Target, bovine nuclear factor of activated T-cells, cytoplasmic 1 (NFATC1): PSLPALDWQLPSHSGPYELRIEVQPKSHHRAHYETEGSRGAVKASAGGHPSVQLHGYVESEPLTLQLFIGTADDRLLRPHAFYQVHRITGKTVSTASHEAVVCSTKVLEIPLLPENNMRATIDCAGILKLRNSDIELRKGETDIGRKNTRVRLVFRVHIPQPNGRTLSLQVASNPIECSQRSA

Starting antibody Fv, numbered sequentially along each chain: VH: QVQLQESGPGLVKPSETLSLTCTVSGGSISSYYVHWVRQAPGKGLEWLGVIYYSGSTDYNTPFTSRLTISVDTSKNQFSLKLSSVTAADTAVYYCARGYRYDWSGYFDYWGQGTLVTVSS VL: EIVLTQSPDFQSVTPKEKVTITCRASQSIGSSIHWYQQKPDQSPKLLIKYASQSFSGIPSRFSGSGSGTDFTLTINSLEAEDAATYYCHQWSSLPYTFGQGTKLEIK

Backbone model:
């Protein structure tokens, strides 16, 4: 069965389950172009890194948390046209991750483990600014990349059900301003 | 406690502009989007449009040329203007809020509604 | 645009009966549907969000079900105060739309 498209509007809770951001990101994170050095992982507003937890899940099977960069000020929550998630690796990153591409959008896949109470620390995600030549615009969308600089971290989880169906949850972070004033 | 209250003239002449204000009290407007919905007498609910925190708007297709929704954040007020009205625009007009960070959201608070009659 | 078609348009019901109202979407909307109750001369009131989740303070006799294109609002033991018009509302895509409404009256 196919999973919901990334621009499909999904709830953060259904039945016994709730996907919740326990620690929010800071309101600012300077993104980088691909040709620049990474600006590191997104940090938390209270120090450390964001964290996400799936509540109400009592099974023993691990699940996959998806993360992509979404819009902050637009009509619908959808993949951001100008920013993509960037995978951060290295000795200071404790959280495993894989990159995938879903319909031209980079998605990080992050384990949600029962032994960690279905909670993940998001120390593996940075934000990449796309070059104008690399931007894929949706139908009818006007591209002024310099003006559309606010994003949200968007998290999804897909929970297999006994009846063979899949229950999908989504939660978006507080907005993150990705531009830096010229100085 | 969050409250929304619509206000404006109850009578508007055909071809003129209908103008309404929605005042939000008891909470911050920065976490919510305000939608406008109307209901013709004896009829169902019709979504008109929404204004986002950024100032961007979406309007229902029949209204794109006549509808303007705006916000004055210093007054916690949202405004609706509908130009070139006809008798078909007679309705109770509601403002309603949706939560900004849950885009699959529902309208948790509605104003009391205000009847606007379009008549010569 | 997504059209929501409710059934029935009108129903006269007896207290304590089970009442079922349906809403059919013209295309799949997942679970992005909400139910509202509107009593005469009142604003709509949210009952059920995301097809099946009861909103805070709503009596347990109200429940919702369905996904995709077919949705149901159920009142399991109707009370006199439930006489009202009920609307389904889709939030899946712009423009957001409502069903035409189902009016319940008490016999």
């Amino acid at each position: 069965p196919s999973l919901p498209a990334l621009d499909w509007q999904l709830p953060s809770h259904s039945g016994p389950y709730e996907l919740r951001i326990e620690v929010q990101p800071k309101s600012h994170h300077r993104a980088h172009y691909e040709t620049e050095g990474s600006r590191g992982a997104v940090k938390a507003s209270a120090g450390g890194h964001p964290s996400v937890q799936l509540h109400g899940y009592v099974e023993s099977e691990p699940l996959t948390l998806q993360l992509f960069i979404g819009t902050a000020d637009d009509r619908l929550l959808r993949p951001h046209a100008f920013y993509q998630v960037h995978r951060i690796t290295g000795k200071t990153v404790s959280t495993a991750s894989h990159e995938a591409v879903v319909c031209s959008t980079k998605v990080l896949e992050i384990p949600l483990l029962p032994e960690n109470n279905m909670r993940a620390t998001i120390d593996c995600a940075g934000i990449l600014k796309l070059r104008n030549s690399d931007i894929e615009l949706r139908k009818g969308e006007t591209d002024i990349g310099r003006k559309n600089t606010r994003v949200r971290l968007v998290f999804r989880v897909h929970i297999p059900q006994p009846n063979g169906r899949t229950l999908s949850l989504q939660v978006a972070s507080n907005p993150i301003e990705c531009s830096q004033r010229s100085a | 406690q969050v409250q929304l209250q619509e206000s404006g003239p109850g009578l508007v002449k055909p071809s003129e502009t209908l103008s309404l204000t929605c005042t939000v009290s008891g909470g911050s407007i920065s976490s919510y989007y305000v939608h406008w919905v109307r209901q013709a007498p004896g009829k169902g609910l019709e979504w008109l449009g929404v204004i986002y925190y950024s100032g961007s708007t979406d309007y229902n297709t029949p209204f794109t040329s006549r509808l303007t929704i705006s916000v004055d954040t210093s007054k916690n007020q949202f405004s609706l203007k509908l130009s070139s009205v006809t008798a078909a625009d007679t309705a109770v007009y509601y403002c309603a809020r949706g939560y900004r960070y849950d885009w699959s959201g529902y309208f948790d608070y509605w104003g009391q509604g205000t009847l606007v009659t379009v008549s010569s | 645009e997504i059209v929501l078609t409710q059934s029935p348009d009108f129903q006269s019901v007896t207290p304590k009966e089970k009442v079922t109202i349906t809403c059919r979407a013209s295309q799949s909307i997942g679970s992005s549907i909400h139910w509202y109750q509107q009593k005469p001369d009142q604003s709509p009131k949210l009952l059920i969000k995301y097809a099946s989740q009861s909103f805070s303070g709503i009596p347990s006799r109200f429940s919702g079900s369905g996904s995709g294109t077919d949705f149901t609002l159920t009142i399991n033991s109707l009370e006199a105060e439930d006489a009202a018009t009920y609307y389904c509302h889709q939030w899946s895509s712009l423009p957001y739309t409502f069903g035409q409404g189902t009016k319940l009256e008490i016999k």

Every structure and outcome described here is computed rather than measured.

## Variant 1

Problem: What happens when heavy S104Y adds an aromatic ring to CDR-H3 and light W91S removes one from CDR-L3?

Solution: The pair is predicted to be neutral. Neither the starting antibody nor this variant can be placed reliably on the target, and the start remains the working design.

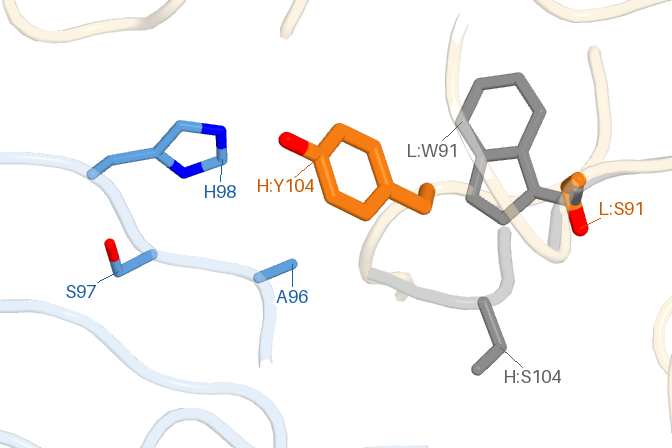
Heavy S104Y and light W91S near target A96, S97 and H98, with old side chains gray, new ones orange and target residues blue. Here and below, any dashes link polar atoms that lie close in one sampled model; a bond that most other predictions lack is treated as absent in the text.

## Variant 2

Problem: How does a larger ring in CDR-H2, heavy Y53W, fare alongside light W91S?

Solution: It scores as poorly as the start and is set aside. No dependable interface appears in which to judge the tryptophan.

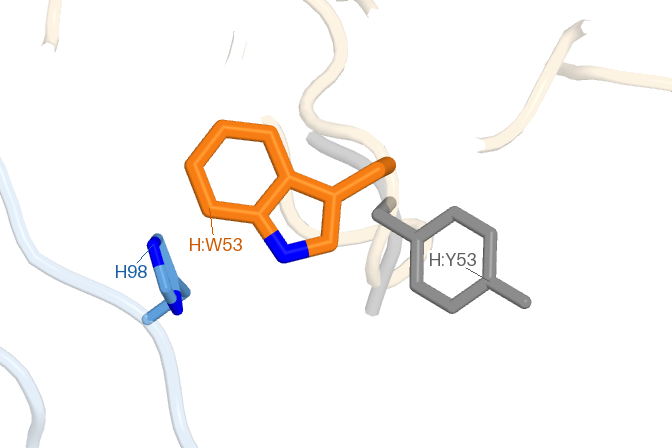
Heavy Y53W with target H98.

## Variant 3

Problem: What comes of pairing heavy D102G, in CDR-H3, with light W91S?

Solution: The predicted effect is neutral, and neither replacement is kept. Glycine removes a negative charge and frees the backbone, but the antibody's position stays uncertain.

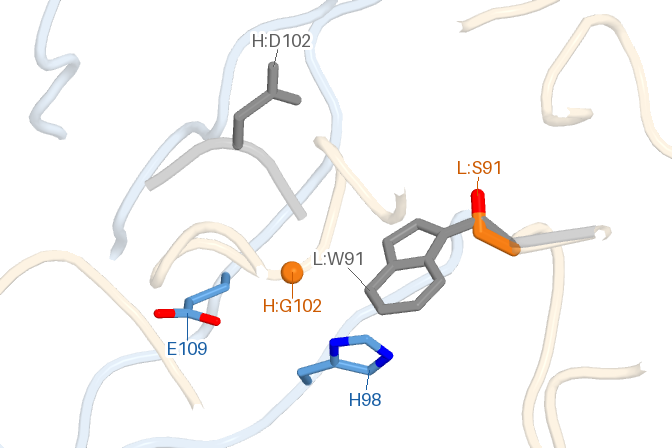
Heavy D102G and light W91S with target H98 and E109.

## Variant 4

Problem: What does a positive charge in CDR-H1, heavy S31R, do together with light W91S?

Solution: The variant scores level with the start and is dropped. Arginine can form salt bridges, but the model identifies no reliable partner for it.

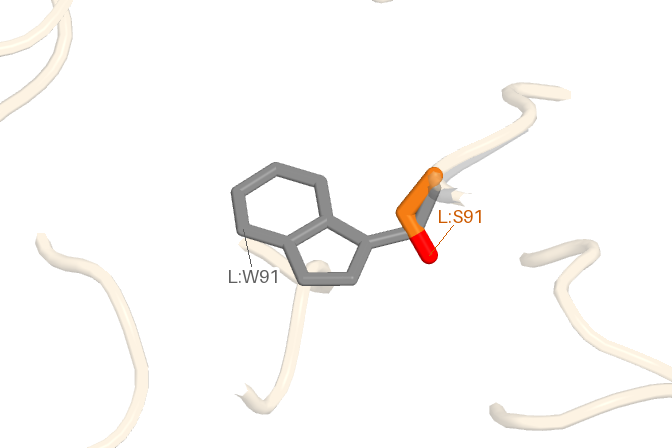
A close view of light W91S.

## Variant 5

Problem: What is the effect of light W91H alone?

Solution: It is predicted to be neutral, though it becomes the working design. The smaller, more polar histidine is carried forward without any evidence of a defined interface.

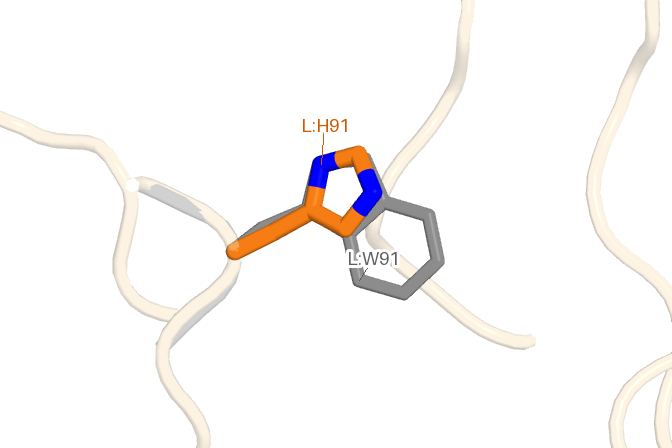
Light W91H, with the old binder overlaid on the new pose.

## Variant 6

Problem: How do heavy Y101T and light H91S compare with the new working design?

Solution: They score just as poorly and are not kept. Trading rings for small hydroxyl side chains in CDR-H3 and CDR-L3 leaves the binding mode unresolved.

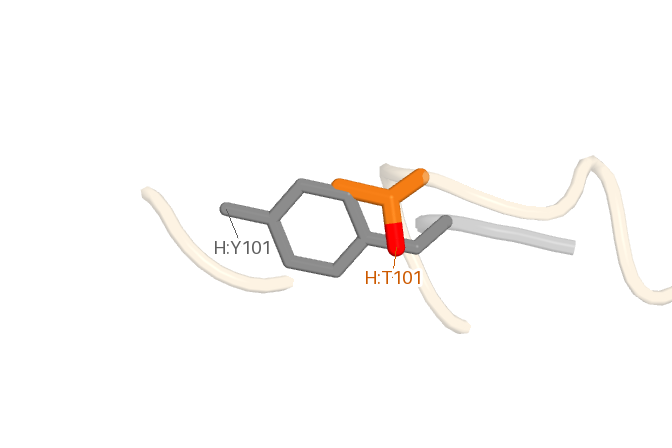
A close view of heavy Y101T.

## Variant 7

Problem: What if CDR-L3 takes both light H91S and light Y96R?

Solution: The prediction is neutral, so the working design stands. With less aromatic bulk and an added positive charge, the loop still has no trustworthy contacts.

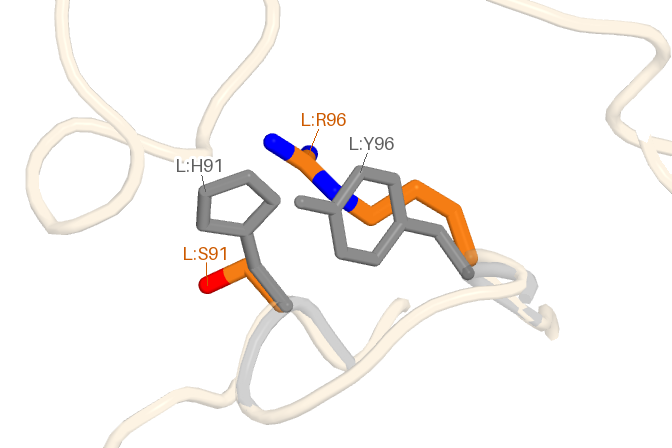
Light H91S and Y96R, with the two binders superimposed.

## Variant 8

Problem: How does light H91Y change the prediction?

Solution: It scores neither above nor below the working design, and histidine stays. Tyrosine offers a larger ring and a hydroxyl, but no convincing complex emerges.

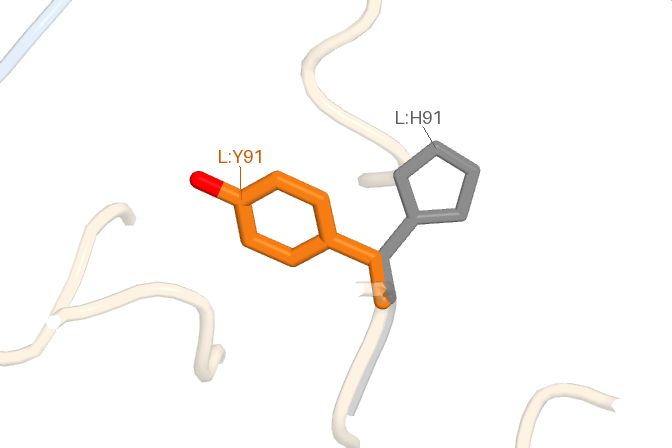
Light H91Y, with the old binder overlaid on the new pose.

## Variant 9

Problem: What follows from heavy S104T combined with light H91S?

Solution: These replacements are predicted to be neutral and are left behind. An extra methyl group in CDR-H3 and a smaller residue in CDR-L3 do not settle where the antibody sits.

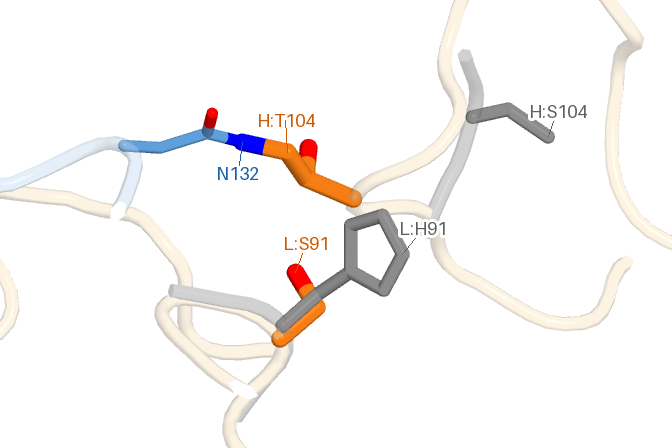
Heavy S104T and light H91S with target N132.

## Variant 10

Problem: How does the design respond to heavy D102P plus light H91S?

Solution: It scores equally poorly, and the working design is unchanged. Proline restricts the backbone where glycine loosened it, yet neither gives a credible pose alongside light S91.

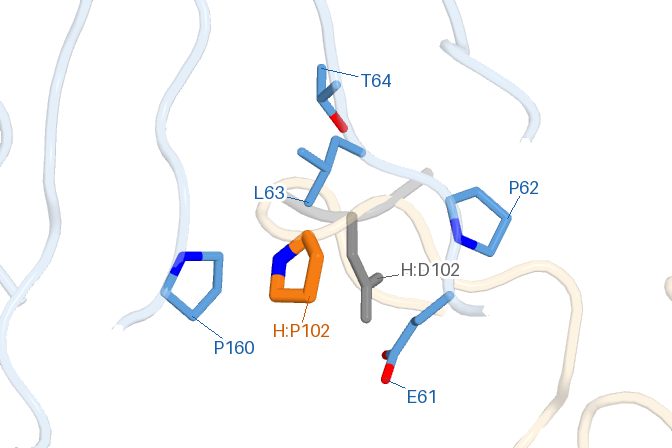
Heavy D102P with target E61, P62, L63, T64 and P160.

## Variant 11

Problem: What do heavy S56D and Y101S do together with light S32N and Q53R?

Solution: The variant is predicted to bind far more tightly and becomes the working design. The antibody now has a well-defined pose. Heavy D56, in CDR-H2, lies against target R87 and H98 and hydrogen bonds to the backbone of target E99. Its negative charge plausibly suits the nearby arginine.

Light N32, in CDR-L1, rests against target E115. Heavy S101 only grazes target P62, as light R53, in CDR-L2, does target S60 and E115. Losing the heavy Y101 ring might let CDR-H3 settle, but the replacements arrive together and none can take the credit alone.

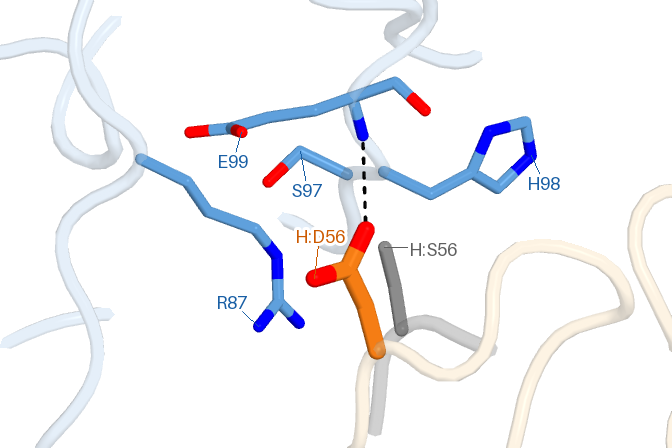
Heavy S56D with target R87, S97, H98 and E99.

## Variant 12

Problem: What does a larger side chain in CDR-L3, light S92Y, do?

Solution: It is predicted to be roughly neutral and is not adopted here. Serine just brushes target N116, whereas tyrosine hydrogen bonds to it and lies against both it and target E115. Heavy D102 also gains contact with target P62, and light N32 a hydrogen bond to target E115.

Meanwhile, heavy W103 loses its packing against target A96 and S97, and light S31 against target E115. The gains and losses may cancel, which is a reason to judge a replacement across the whole interface.

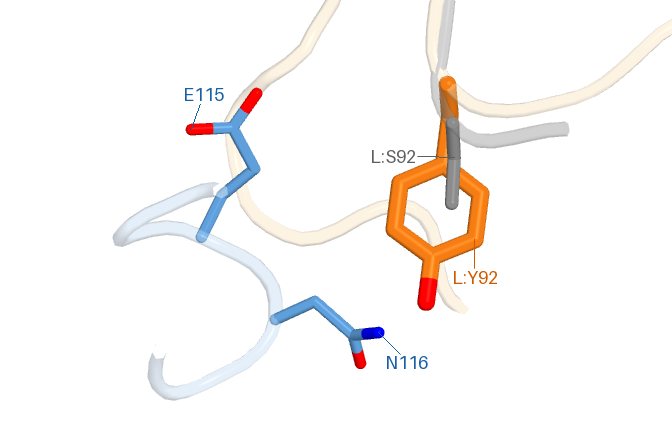
Light S92Y with target E115 and N116.

## Variant 13

Problem: How does light H91Y fare in the present working design?

Solution: It is predicted to be strongly deleterious and is rejected. Histidine makes only a glancing contact with target L113, yet with tyrosine the defined pose disappears. Losing so slight a contact hardly explains this. Perhaps the larger ring does not fit among its current antibody neighbours.

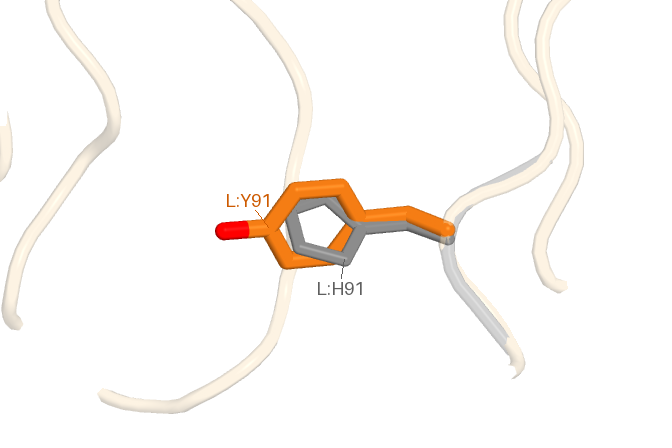
Light H91Y, with the two binders superimposed.

## Variant 14

Problem: What happens when heavy Y99G and S104R accompany light H91Y, S92Y and Y96W?

Solution: The combination scores above the working design and takes its place. Heavy S104 has no lasting target contact, but R104 forms a salt bridge with target E115, hydrogen bonds to the backbone of target S60 and lies against target P62. Arginine's length and charge seem well suited to spanning these loops.

Light Y91 now packs against target L113 and E115 and hydrogen bonds to the latter, while light Y92 rests on target N116. Light W96 gives up tyrosine's faint contact with target A96, and heavy position 99 has no consistent target contact before or after. There are possible costs: light S31, N32 and Y50 stop packing against target E115, and heavy D56 comes near the like charge of target E99.

The contrast with variant 13 suggests that light Y91 depends on its surroundings, perhaps using room freed by heavy Y99G. No single replacement is isolated, however.

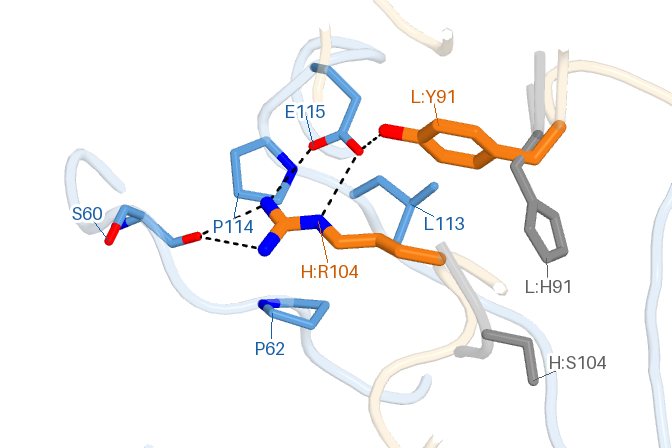
Heavy S104R and light H91Y with target S60, P62, L113, P114 and E115.

## Variant 15

Problem: What is the effect of adding a methyl group to CDR-H3 through heavy G105A?

Solution: The replacement is predicted to be beneficial and joins the working design. Neither residue consistently touches the target, so contacts do not explain the gain. Alanine is less flexible than glycine and may steady the loop carrying heavy W103 and R104.

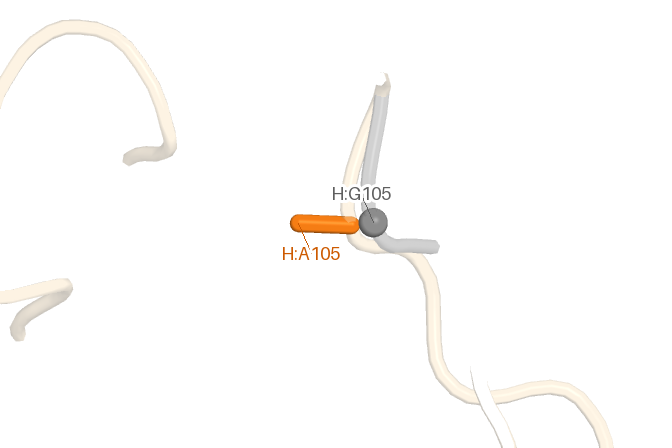
A close view of heavy G105A.

## Variant 16

Problem: What comes of heavy G99Y together with light R53K?

Solution: This variant is predicted to bind far more weakly and is discarded. Neither original residue holds a steady contact with the target, yet the pose becomes unreliable. Heavy Y99 is tolerated with light H91 in variant 11, but here, as in variant 13, it is paired with light Y91. Crowding within the antibody is therefore plausible, although an effect of the lysine cannot be excluded.

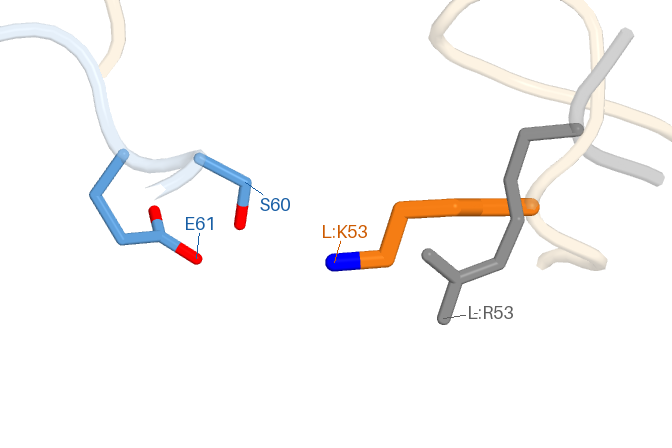
Light R53K with target S60 and E61.

## Variant 17

Problem: How does CDR-H3 respond to heavy W103Q?

Solution: The variant scores far below the working design, so tryptophan stays. Heavy W103 hydrogen bonds to target T64 and nestles against target A96, S97, H98, E109, I110 and P111. With glutamine, no reliable complex is modelled. Glutamine can also donate a hydrogen bond, so the broad indole ring is probably what it fails to replace.

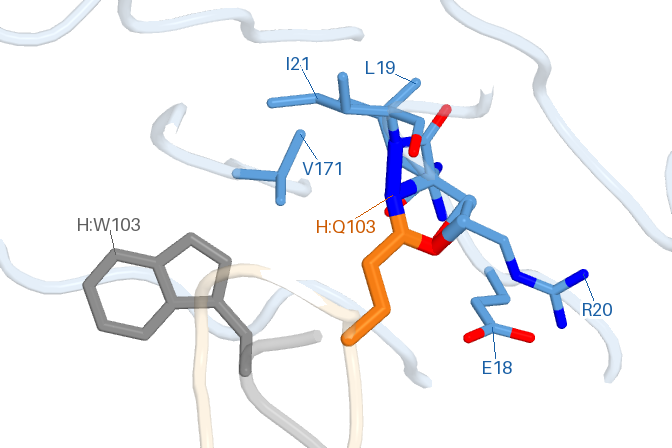
Heavy W103Q with target E18, L19, R20, I21 and V171.

## Variant 18

Problem: What does light L94Y do in CDR-L3?

Solution: It is predicted to be strongly deleterious, and leucine is retained. Light L94 sits against target S94 and A96, and its backbone hydrogen bonds to that of target S94. With tyrosine, the antibody's placement becomes uncertain. Backbone pairing requires a close approach, which the longer, rigid ring may obstruct.

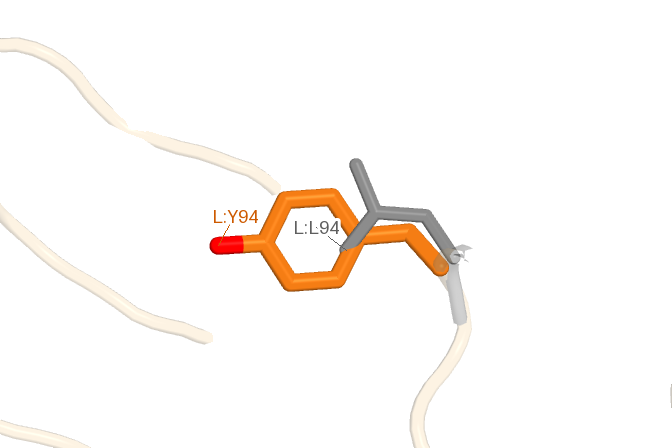
Light L94Y, with the old binder overlaid on the new pose.

## What the predictions favor

The best design is variant 15, which is predicted to bind far more tightly than the start. It carries heavy S56D, Y99G, Y101S, S104R and G105A, with light S32N, Q53R, W91Y, S92Y and Y96W.

Its sequence: VH: QVQLQESGPGLVKPSETLSLTCTVSGGSISSYYVHWVRQAPGKGLEWLGVIYYSGDTDYNTPFTSRLTISVDTSKNQFSLKLSSVTAADTAVYYCARGGRSDWRAYFDYWGQGTLVTVSS VL: EIVLTQSPDFQSVTPKEKVTITCRASQSIGSNIHWYQQKPDQSPKLLIKYASRSFSGIPSRFSGSGSGTDFTLTINSLEAEDAATYYCHQYYSLPWTFGQGTKLEIK

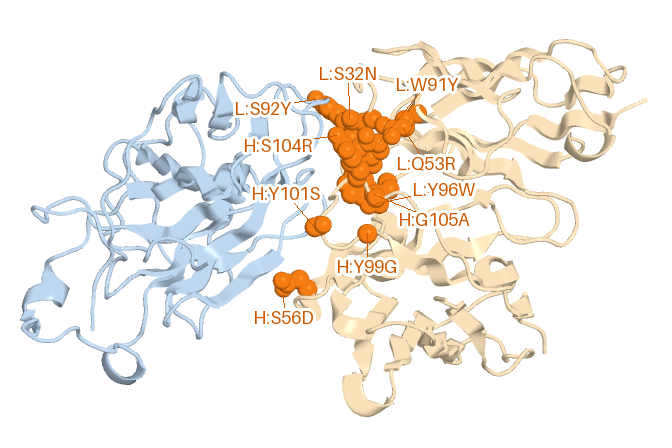
The whole final complex, with the target pale blue, the binder pale orange and side chains that differ from the start as orange spheres.

In CDR-H3, the predictions favor a broad aromatic at heavy 103, against target A96 to H98 and E109 to P111, and a long positive side chain at heavy 104 that reaches target E115. In CDR-H2, they favor acidic residues near target R87, where heavy D56 packs and heavy D58 forms a salt bridge. Heavy Y33, Y52, Y53 and S54 gather around target H98, though their individual contributions are untested.

On the light chain, the modelled interface uses polar aromatics and an amide: Y91 meets target L113 and E115, while Y92 and N32 meet target N116. Light L94 supplies a moderately sized aliphatic side chain beside target S94, and in the final model light W96 joins it against target A96.

Small residues are favored at heavy 99 and 105, with alanine preferred over glycine at 105, although only that change is tested alone. The predictions argue against glutamine at heavy 103, tyrosine at light 94 and, more tentatively, tyrosines at both heavy 99 and light 91.